Side-chain edits in a minibinder against a Pseudomonadota ATPase

The target is an ATPase from Pseudomonadota, possibly a single domain of it: MAVVVFIGDEVSAAGFRLAGAEVLVPEPDDVEDSFLALRSETDLVLLTADAAGRIGKAHLKGALRAGRPLIAIVPDCRNRVAPPDLEHDLRRILGLEL

The starting binder has 87 residues: SSYFVLSEEDAKLLSKEEKKLFLKYFNKIEKKYKQLKGSKEEKKKGKQEDLRIIMNFLQAMAFLKKEGNEEAYKIVKELFKNFIKNN

The predicted pose of the binder on its target:
């Protein structure tokens, strides 16, 4: 089983924790240190765009060049106001149109 | 806008098999809130929170496919499969 860590906010973390990812929600000034402190067995780190922006680019490029952990930037969902028609959008995406 | 909604073009990156996995969980959410007791407002809020989980995984998987990050995509897909199995 891959070891997955999510670094971001509680709203964007929805589902990943329940799916078995470790979730870190550090203070903005602590994001980089949390990233740098990740254990060596971490296979994949999921970063919100905001979290990625708080990590020095040299550190991110270094990890990308090393190829471990894998880094994925995921959309930031911190907006508390869902799209007015999220259910409709999901039905269209999933093939249940009309 | 600060609202991110998966575009139809990006949604086409997901296979029929993947969409069936998401549909399976979407149907579980629909059934859950049909049976749940509570105020209309509380049920609507809870349903929106559960639907956001689906959107988060859809967005992540589609984005990783678009970026060509196949290793991360496979890991996230397996994470979602485990989520469905256990939830």
């Amino acid at each position: 089983m891959a070891v997955v860590v999510f670094i971001g906010d509680e709203v964007s973390a929805a589902g990943f924790r329940l799916a078995g990812a470790e979730v870190l929600v550090p203070e903005p000034d602590d994001v980089e240190d949390s990233f740098l402190a990740l254990r060596s067995e971490t296979d994949l780190v999921l970063l919100t765009a905001d979290a990625a922006g708080r990590i020095g680019k040299a550190h991110l490029k270094g990890a990308l060049r090393a190829g471990r952990p894998l880094i994925a930037i995921v959309p930031d969902c911190r907006n508390r106001v869902a799209p007015p028609d999220l259910e409709h959008d999901l039905r269209r995406i999933l093939g249940l149109e009309l | 806008s600060s609202y991110f909604v998966l575009s139809e073009e990006d949604a086409k990156l997901l296979s029929k098999e993947e969409k069936k996995l998401f549909l399976k969980y979407f149907n579980k959410i629909e059934k859950k809130y049909k049976q749940l007791k509570g105020s209309k407002e509380e049920k609507k809020k809870g349903k929106q929170e559960d639907l956001r989980i689906i959107m988060n995984f859809l967005q992540a998987m589609a984005f990783l496919k678009k970026e060509g990050n196949e290793e991360a995509y496979k890991i996230v897909k397996e994470l979602f499969k485990n989520f469905i199995k256990n939830n």

The site is largely hydrophobic. Binder helices 2 and 3 meet a target helix bearing L86, L90, I93 and L94, with salt bridges to target E87 and R91 at the edge. Helices 3 and 4 cover target G15 to A19 and the strands around L44 and L70 to V74, while the binder's N-terminal loop lies near target V81. All structures here are modeled, so every effect on binding is a prediction rather than a measurement. Each mutant is compared with the reference, the best design up to that point.

Grafting Q48->E + R52->Q + I53->A + V76->L onto the starting design leaves its predicted grip about the same. Binder position 52 moves from target V11 to L86, and A53 withdraws from target G15, while L76 reaches target F16. These changes may cancel. The start remains the reference.

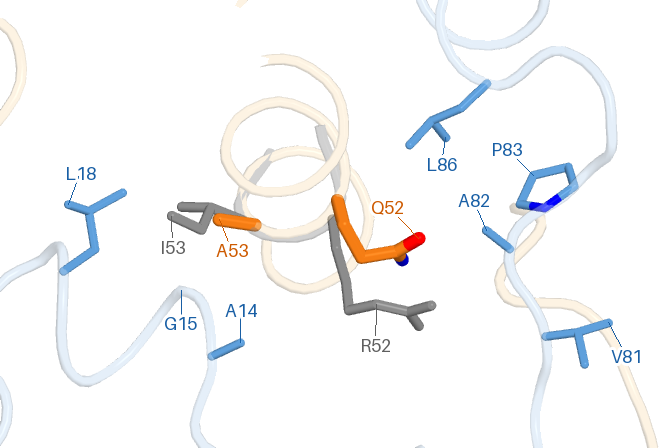
R52->Q and I53->A near target A14, G15 and L86, with old side chains gray, new ones orange and target residues blue. These views use one predicted model apiece and draw its polar contacts as dashes; the text goes by what most predictions agree on, which may be fewer bonds.

L23->K + I54->L + L58->M + F63->Y is worth a look, because it improves predicted binding. Binder M58 spans target L90, I93 and L94, where leucine met only I93, and the other edited positions keep their partners. Binder S2 and F4 also gain backbone hydrogen bonds with target V81. Flexible methionine may fit the hydrophobic helix better, though no edit is isolated. This mutant becomes the reference.

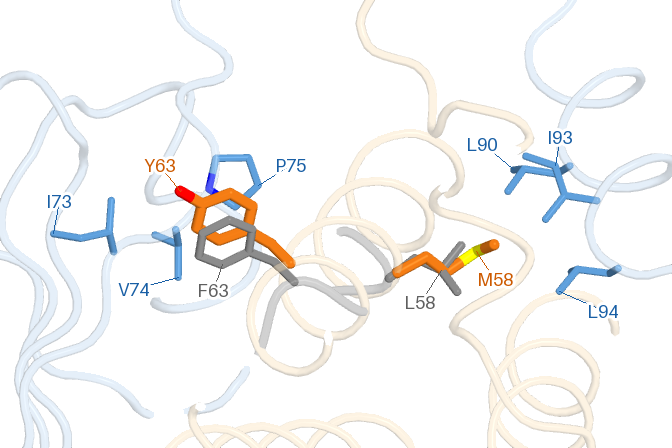
L58->M and F63->Y with target I73, L90, I93 and L94.

Following Q59->Y, modeled binding is reduced. Tyrosine rests against target P75 just as glutamine does, so the contacts do not explain the loss. The reference keeps Q59.

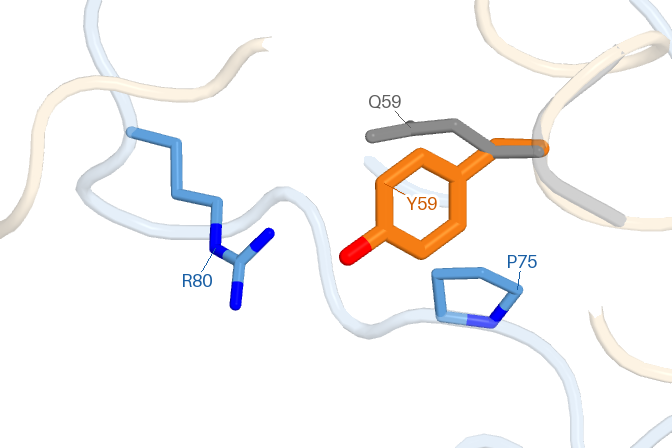
Q59->Y beside target P75 and R80.

Putting F26->W into the reference loosens its predicted grip. Both rings lie against target E87, L90, R91, L94 and L96, but the binder's N-terminal loop rearranges, gaining some contacts and losing the bond from S2 to target V81. The larger ring may shift how the binder sits, and it is not kept.

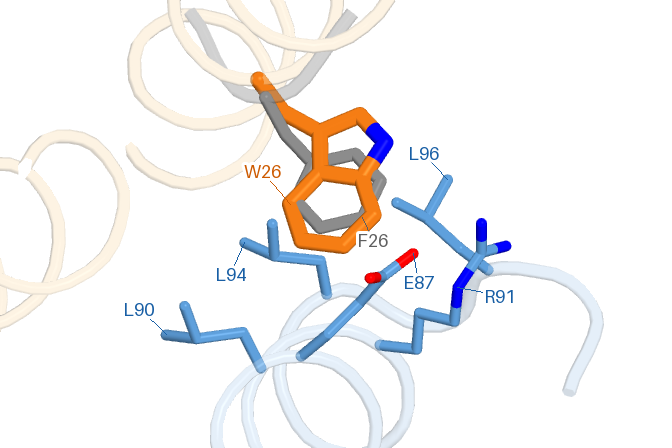
F26->W among target E87, L90, R91, L94 and L96.

A11->M + A72->L + L79->Y + N82->I severely impairs predicted binding and is set aside. In the reference, binder A11, L79 and N82 touch target I93, A19 and M1 respectively, and binder A72 grazes the strands. The mutant cannot be placed reliably on the target, so crowding by the larger side chains is only a guess.

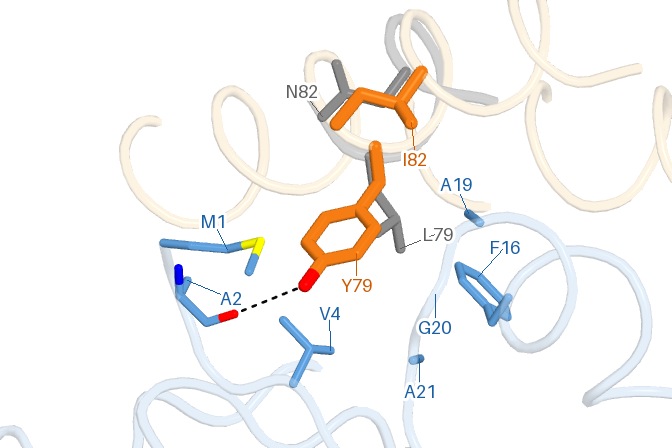
L79->Y and N82->I near target M1, V4 and A19.

After A72->L + N82->V, computed binding falls sharply, and the reference stands. Binder L72 presses on target L44, L70, I71 and A72, while V82 largely leaves target M1. Binder N69 loses its hydrogen bond to the backbone of target I71, and both bonds to target V81 disappear. Leucine may wedge the surfaces apart despite its added contacts, although valine could share the blame.

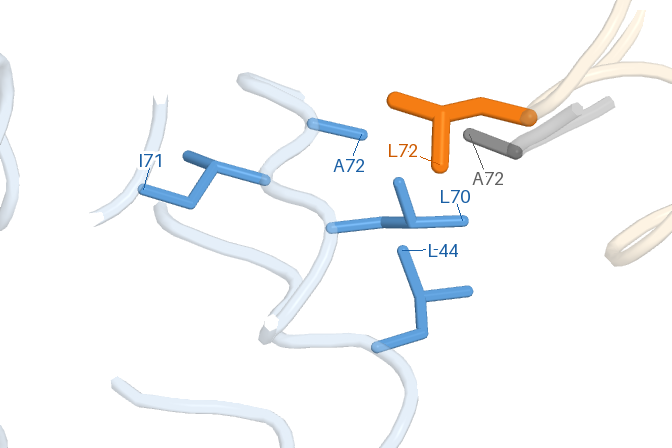
Binder A72->L facing target L44, L70, I71 and A72.

Grafting R52->G + Q59->K onto the reference weakens its predicted hold. Binder K59 retains the contact with target P75 but brings a positive charge close to target R80. Glycine removes a light contact with target V11 and may destabilize helix 3. Either could matter, and neither edit is kept.

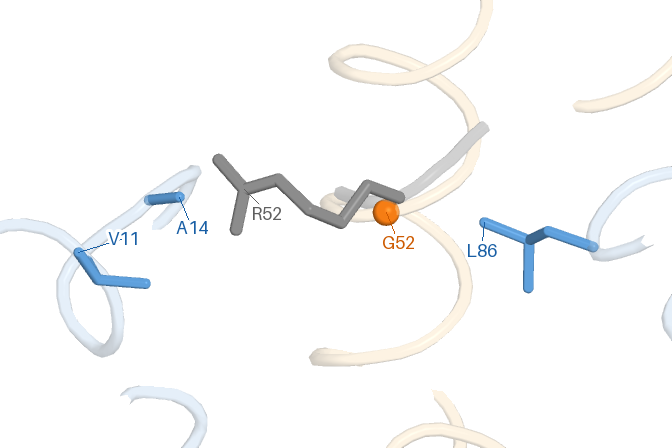
R52->G near target V11, A14 and L86.

Q59->W + F83->L merits attention, because it improves modeled binding. Binder W59 keeps target P75 and adds R80, where a broad aromatic ring could interact favorably with arginine. The earlier tyrosine gained no such contact. Binder L83 covers target L18 and A19 as phenylalanine did, and N82 gains a hydrogen bond to the backbone of target A19. The credit cannot be divided, and both edits enter the reference.

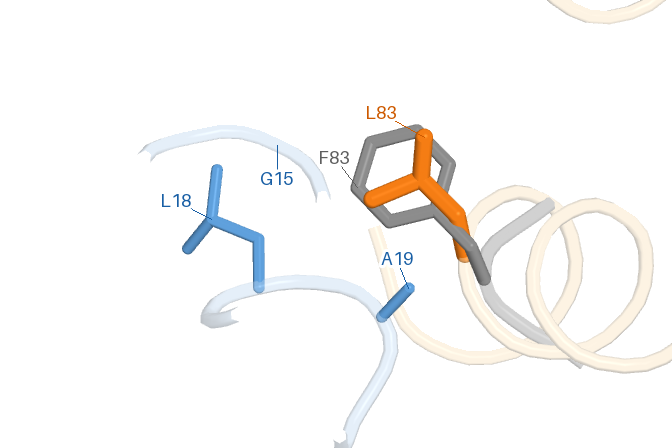
F83->L beside target G15, L18 and A19.

Following L6->W + K19->L + E30->W + Y63->L, predicted binding is essentially unaltered, and the reference stays. Binder W6 sits more firmly on target I93. Meanwhile, position 19 loses its hydrogen bond to that residue's backbone, position 30 its salt bridge to target R91, and position 63 its hold on target I73 and P75. Either the new packing compensates or those contacts contribute little.

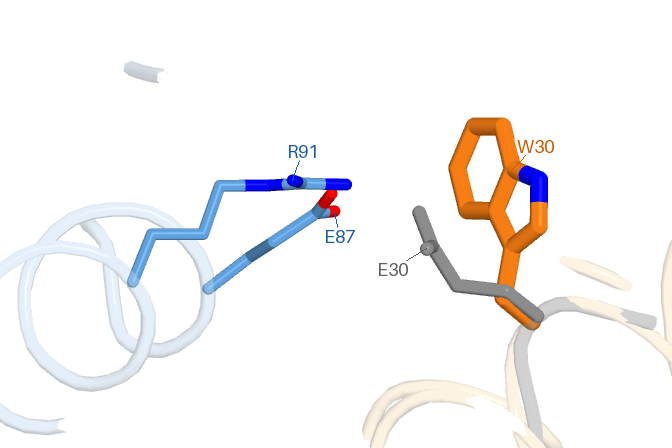
E30->W next to target E87 and R91.

Introducing M58->E loosens the reference's computed grip. Glutamate only skims target L90, I93 and L94, which methionine covers, and binder K19 and L54 lose contacts with the same patch. Burying a charge among these hydrophobic residues is probably costly. M58 stays.

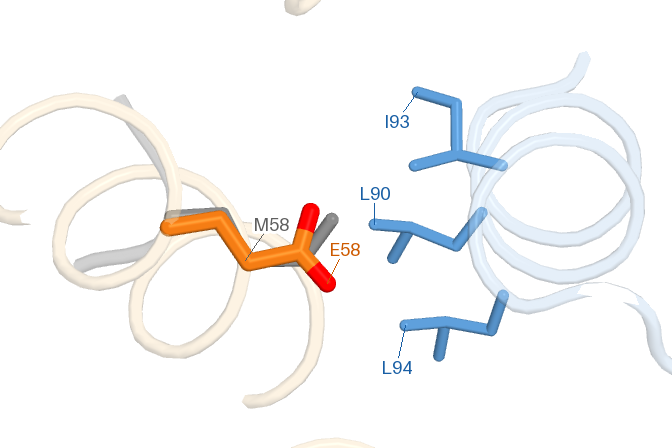
M58->E facing target L90, I93 and L94.

S2->K is worth a look, because it improves predicted binding. Both residues make the same backbone hydrogen bond with target V81, so the contacts offer no explanation. K2 joins the reference.

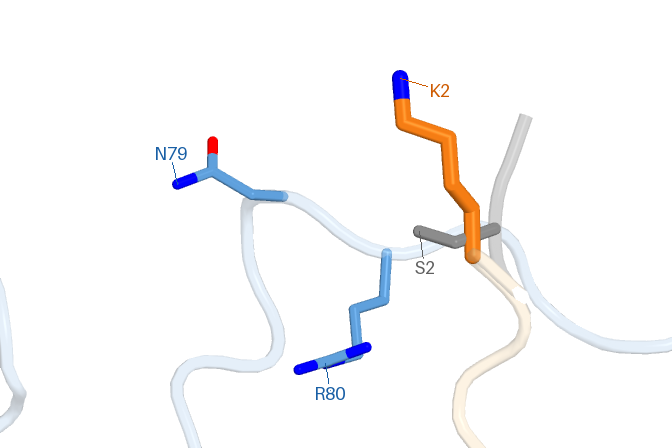
S2->K near target N79 and R80.

With F26->L, modeled binding is about unchanged. Leucine gives up the ring's close packing around target L90 and just brushes R91, L94 and L96, while binder K23 loses its hydrogen bond to target L94. The ring thus seems dispensable despite its broad footprint, though the reference retains it.

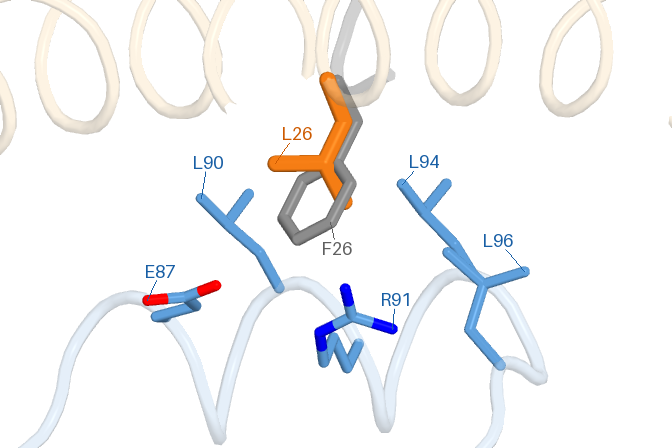
F26->L among target E87, L90, R91, L94 and L96.

Adding E30->Q + R52->F leaves the predicted grip much as it is, and the edits are not carried forward. Binder Q30 exchanges a salt bridge with target R91 for a hydrogen bond to target E87, also removing a pairing of like charges. Binder F52 trades a hydrogen bond to the backbone of target V11 for contact with C77. Both may be even exchanges.

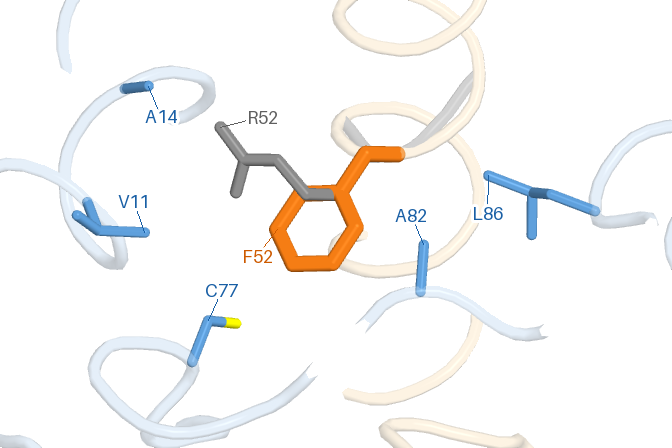
R52->F near target V11, C77 and L86.

F22->I impairs computed binding and is dropped. Isoleucine still touches target L94, but binder K19 and M55 lose contacts with target I93, and R52 loses its bond to target V11. The phenyl ring may support the surrounding helices better than a shorter, branched side chain does.

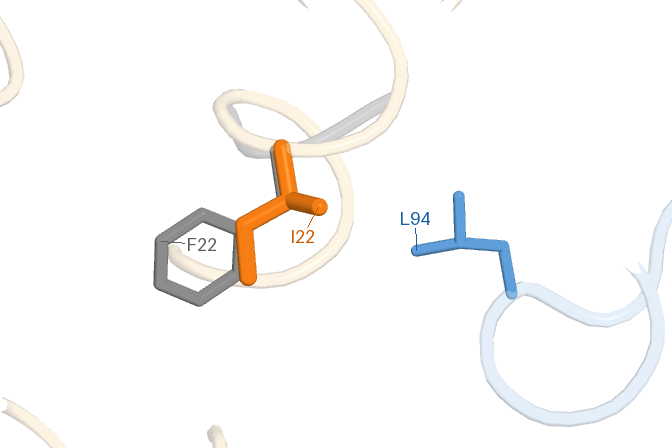
F22->I beside target L94.

Following A72->G, predicted binding is greatly reduced, so alanine stays. Its methyl group rests on target L44, which glycine hardly reaches, and several helix 3 contacts go too. Glycine may both leave a gap and loosen helix 4. Together with the two leucine-containing mutants, this suggests a narrow size tolerance.

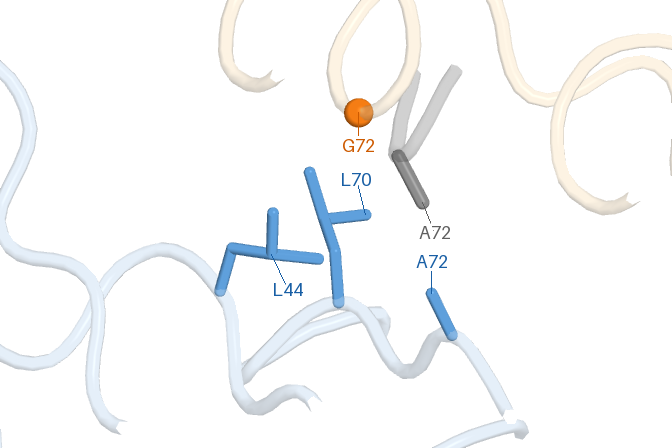
Binder A72->G facing target L44, L70 and A72.

Grafting F4->V onto the reference weakens its modeled grip. Valine keeps target R80 but loses C77 and the backbone bond with V81. That bond also disappears in the mutant containing L6->W at no net cost, so the ring's reach may matter more. F4 is retained.

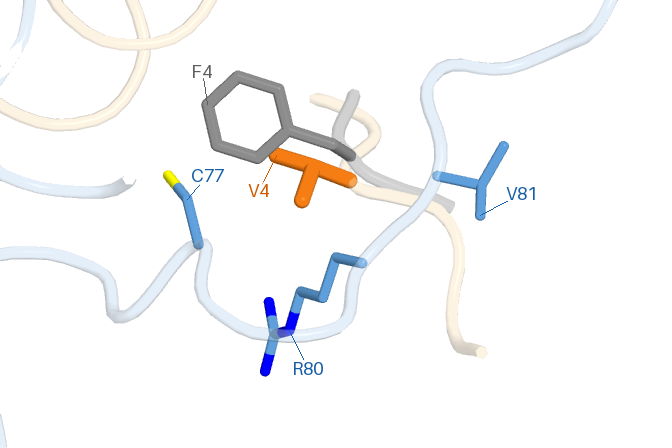
F4->V with target C77, R80 and V81.

F26->Y + R52->E + M55->Y + L83->F strongly impairs predicted binding and is not adopted. Binder Y26 hydrogen-bonds to target E87 and R91 but leaves L90, and the salt bridge from binder E30 breaks. Binder Y55 swaps target I93 for P83, E52 moves from target V11 to L86, and F83 keeps leucine's partners. Poorer hydrophobic coverage is a plausible cause, but no single edit can be blamed.

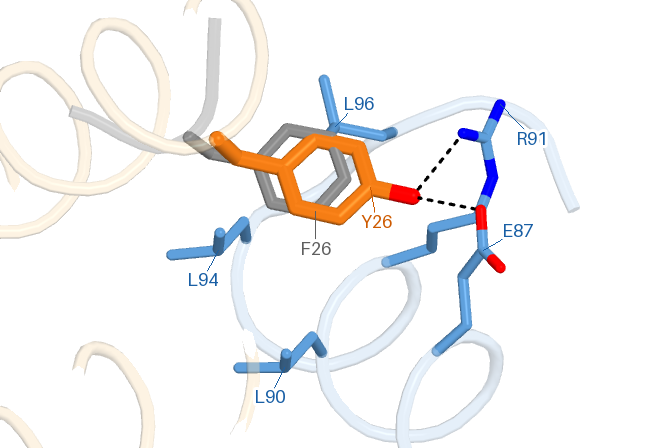
F26->Y among target E87, L90, R91, L94 and L96.

The best design carries S2->K + L23->K + I54->L + L58->M + Q59->W + F63->Y + F83->L and is predicted to bind far better than the start: SKYFVLSEEDAKLLSKEEKKLFKKYFNKIEKKYKQLKGSKEEKKKGKQEDLRILMNFMWAMAYLKKEGNEEAYKIVKELFKNLIKNN

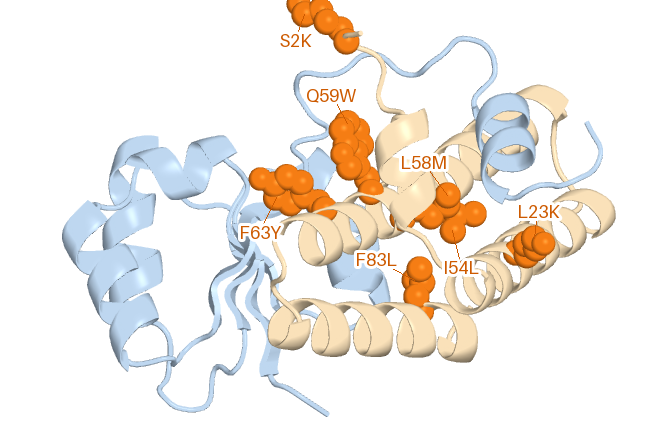
The final complex, with the target pale blue, the binder pale orange and side chains that differ from the start as orange spheres.

The predictions favor a binder that covers target L90, I93 and L94 with hydrophobic side chains, notably methionine at binder position 58 and phenylalanine at 22. They also favor alanine at 72 against target L44, phenylalanine at 4 against target C77 and R80, and, for unclear reasons, lysine at 2. Tryptophan at 59, over target P75 and R80, is favored together with leucine at 83. Binder position 26 accepts phenylalanine or leucine, and positions 30 and 52 tolerate some change in combined mutants.

On the binder, the predictions argue against glycine at 72, glutamate at 58, tryptophan at 26, tyrosine at 59, and smaller branched residues at 4 or 22. Leucine at 72 and a positive charge at 59 beside target R80 also look unfavorable, although both appear only alongside other edits.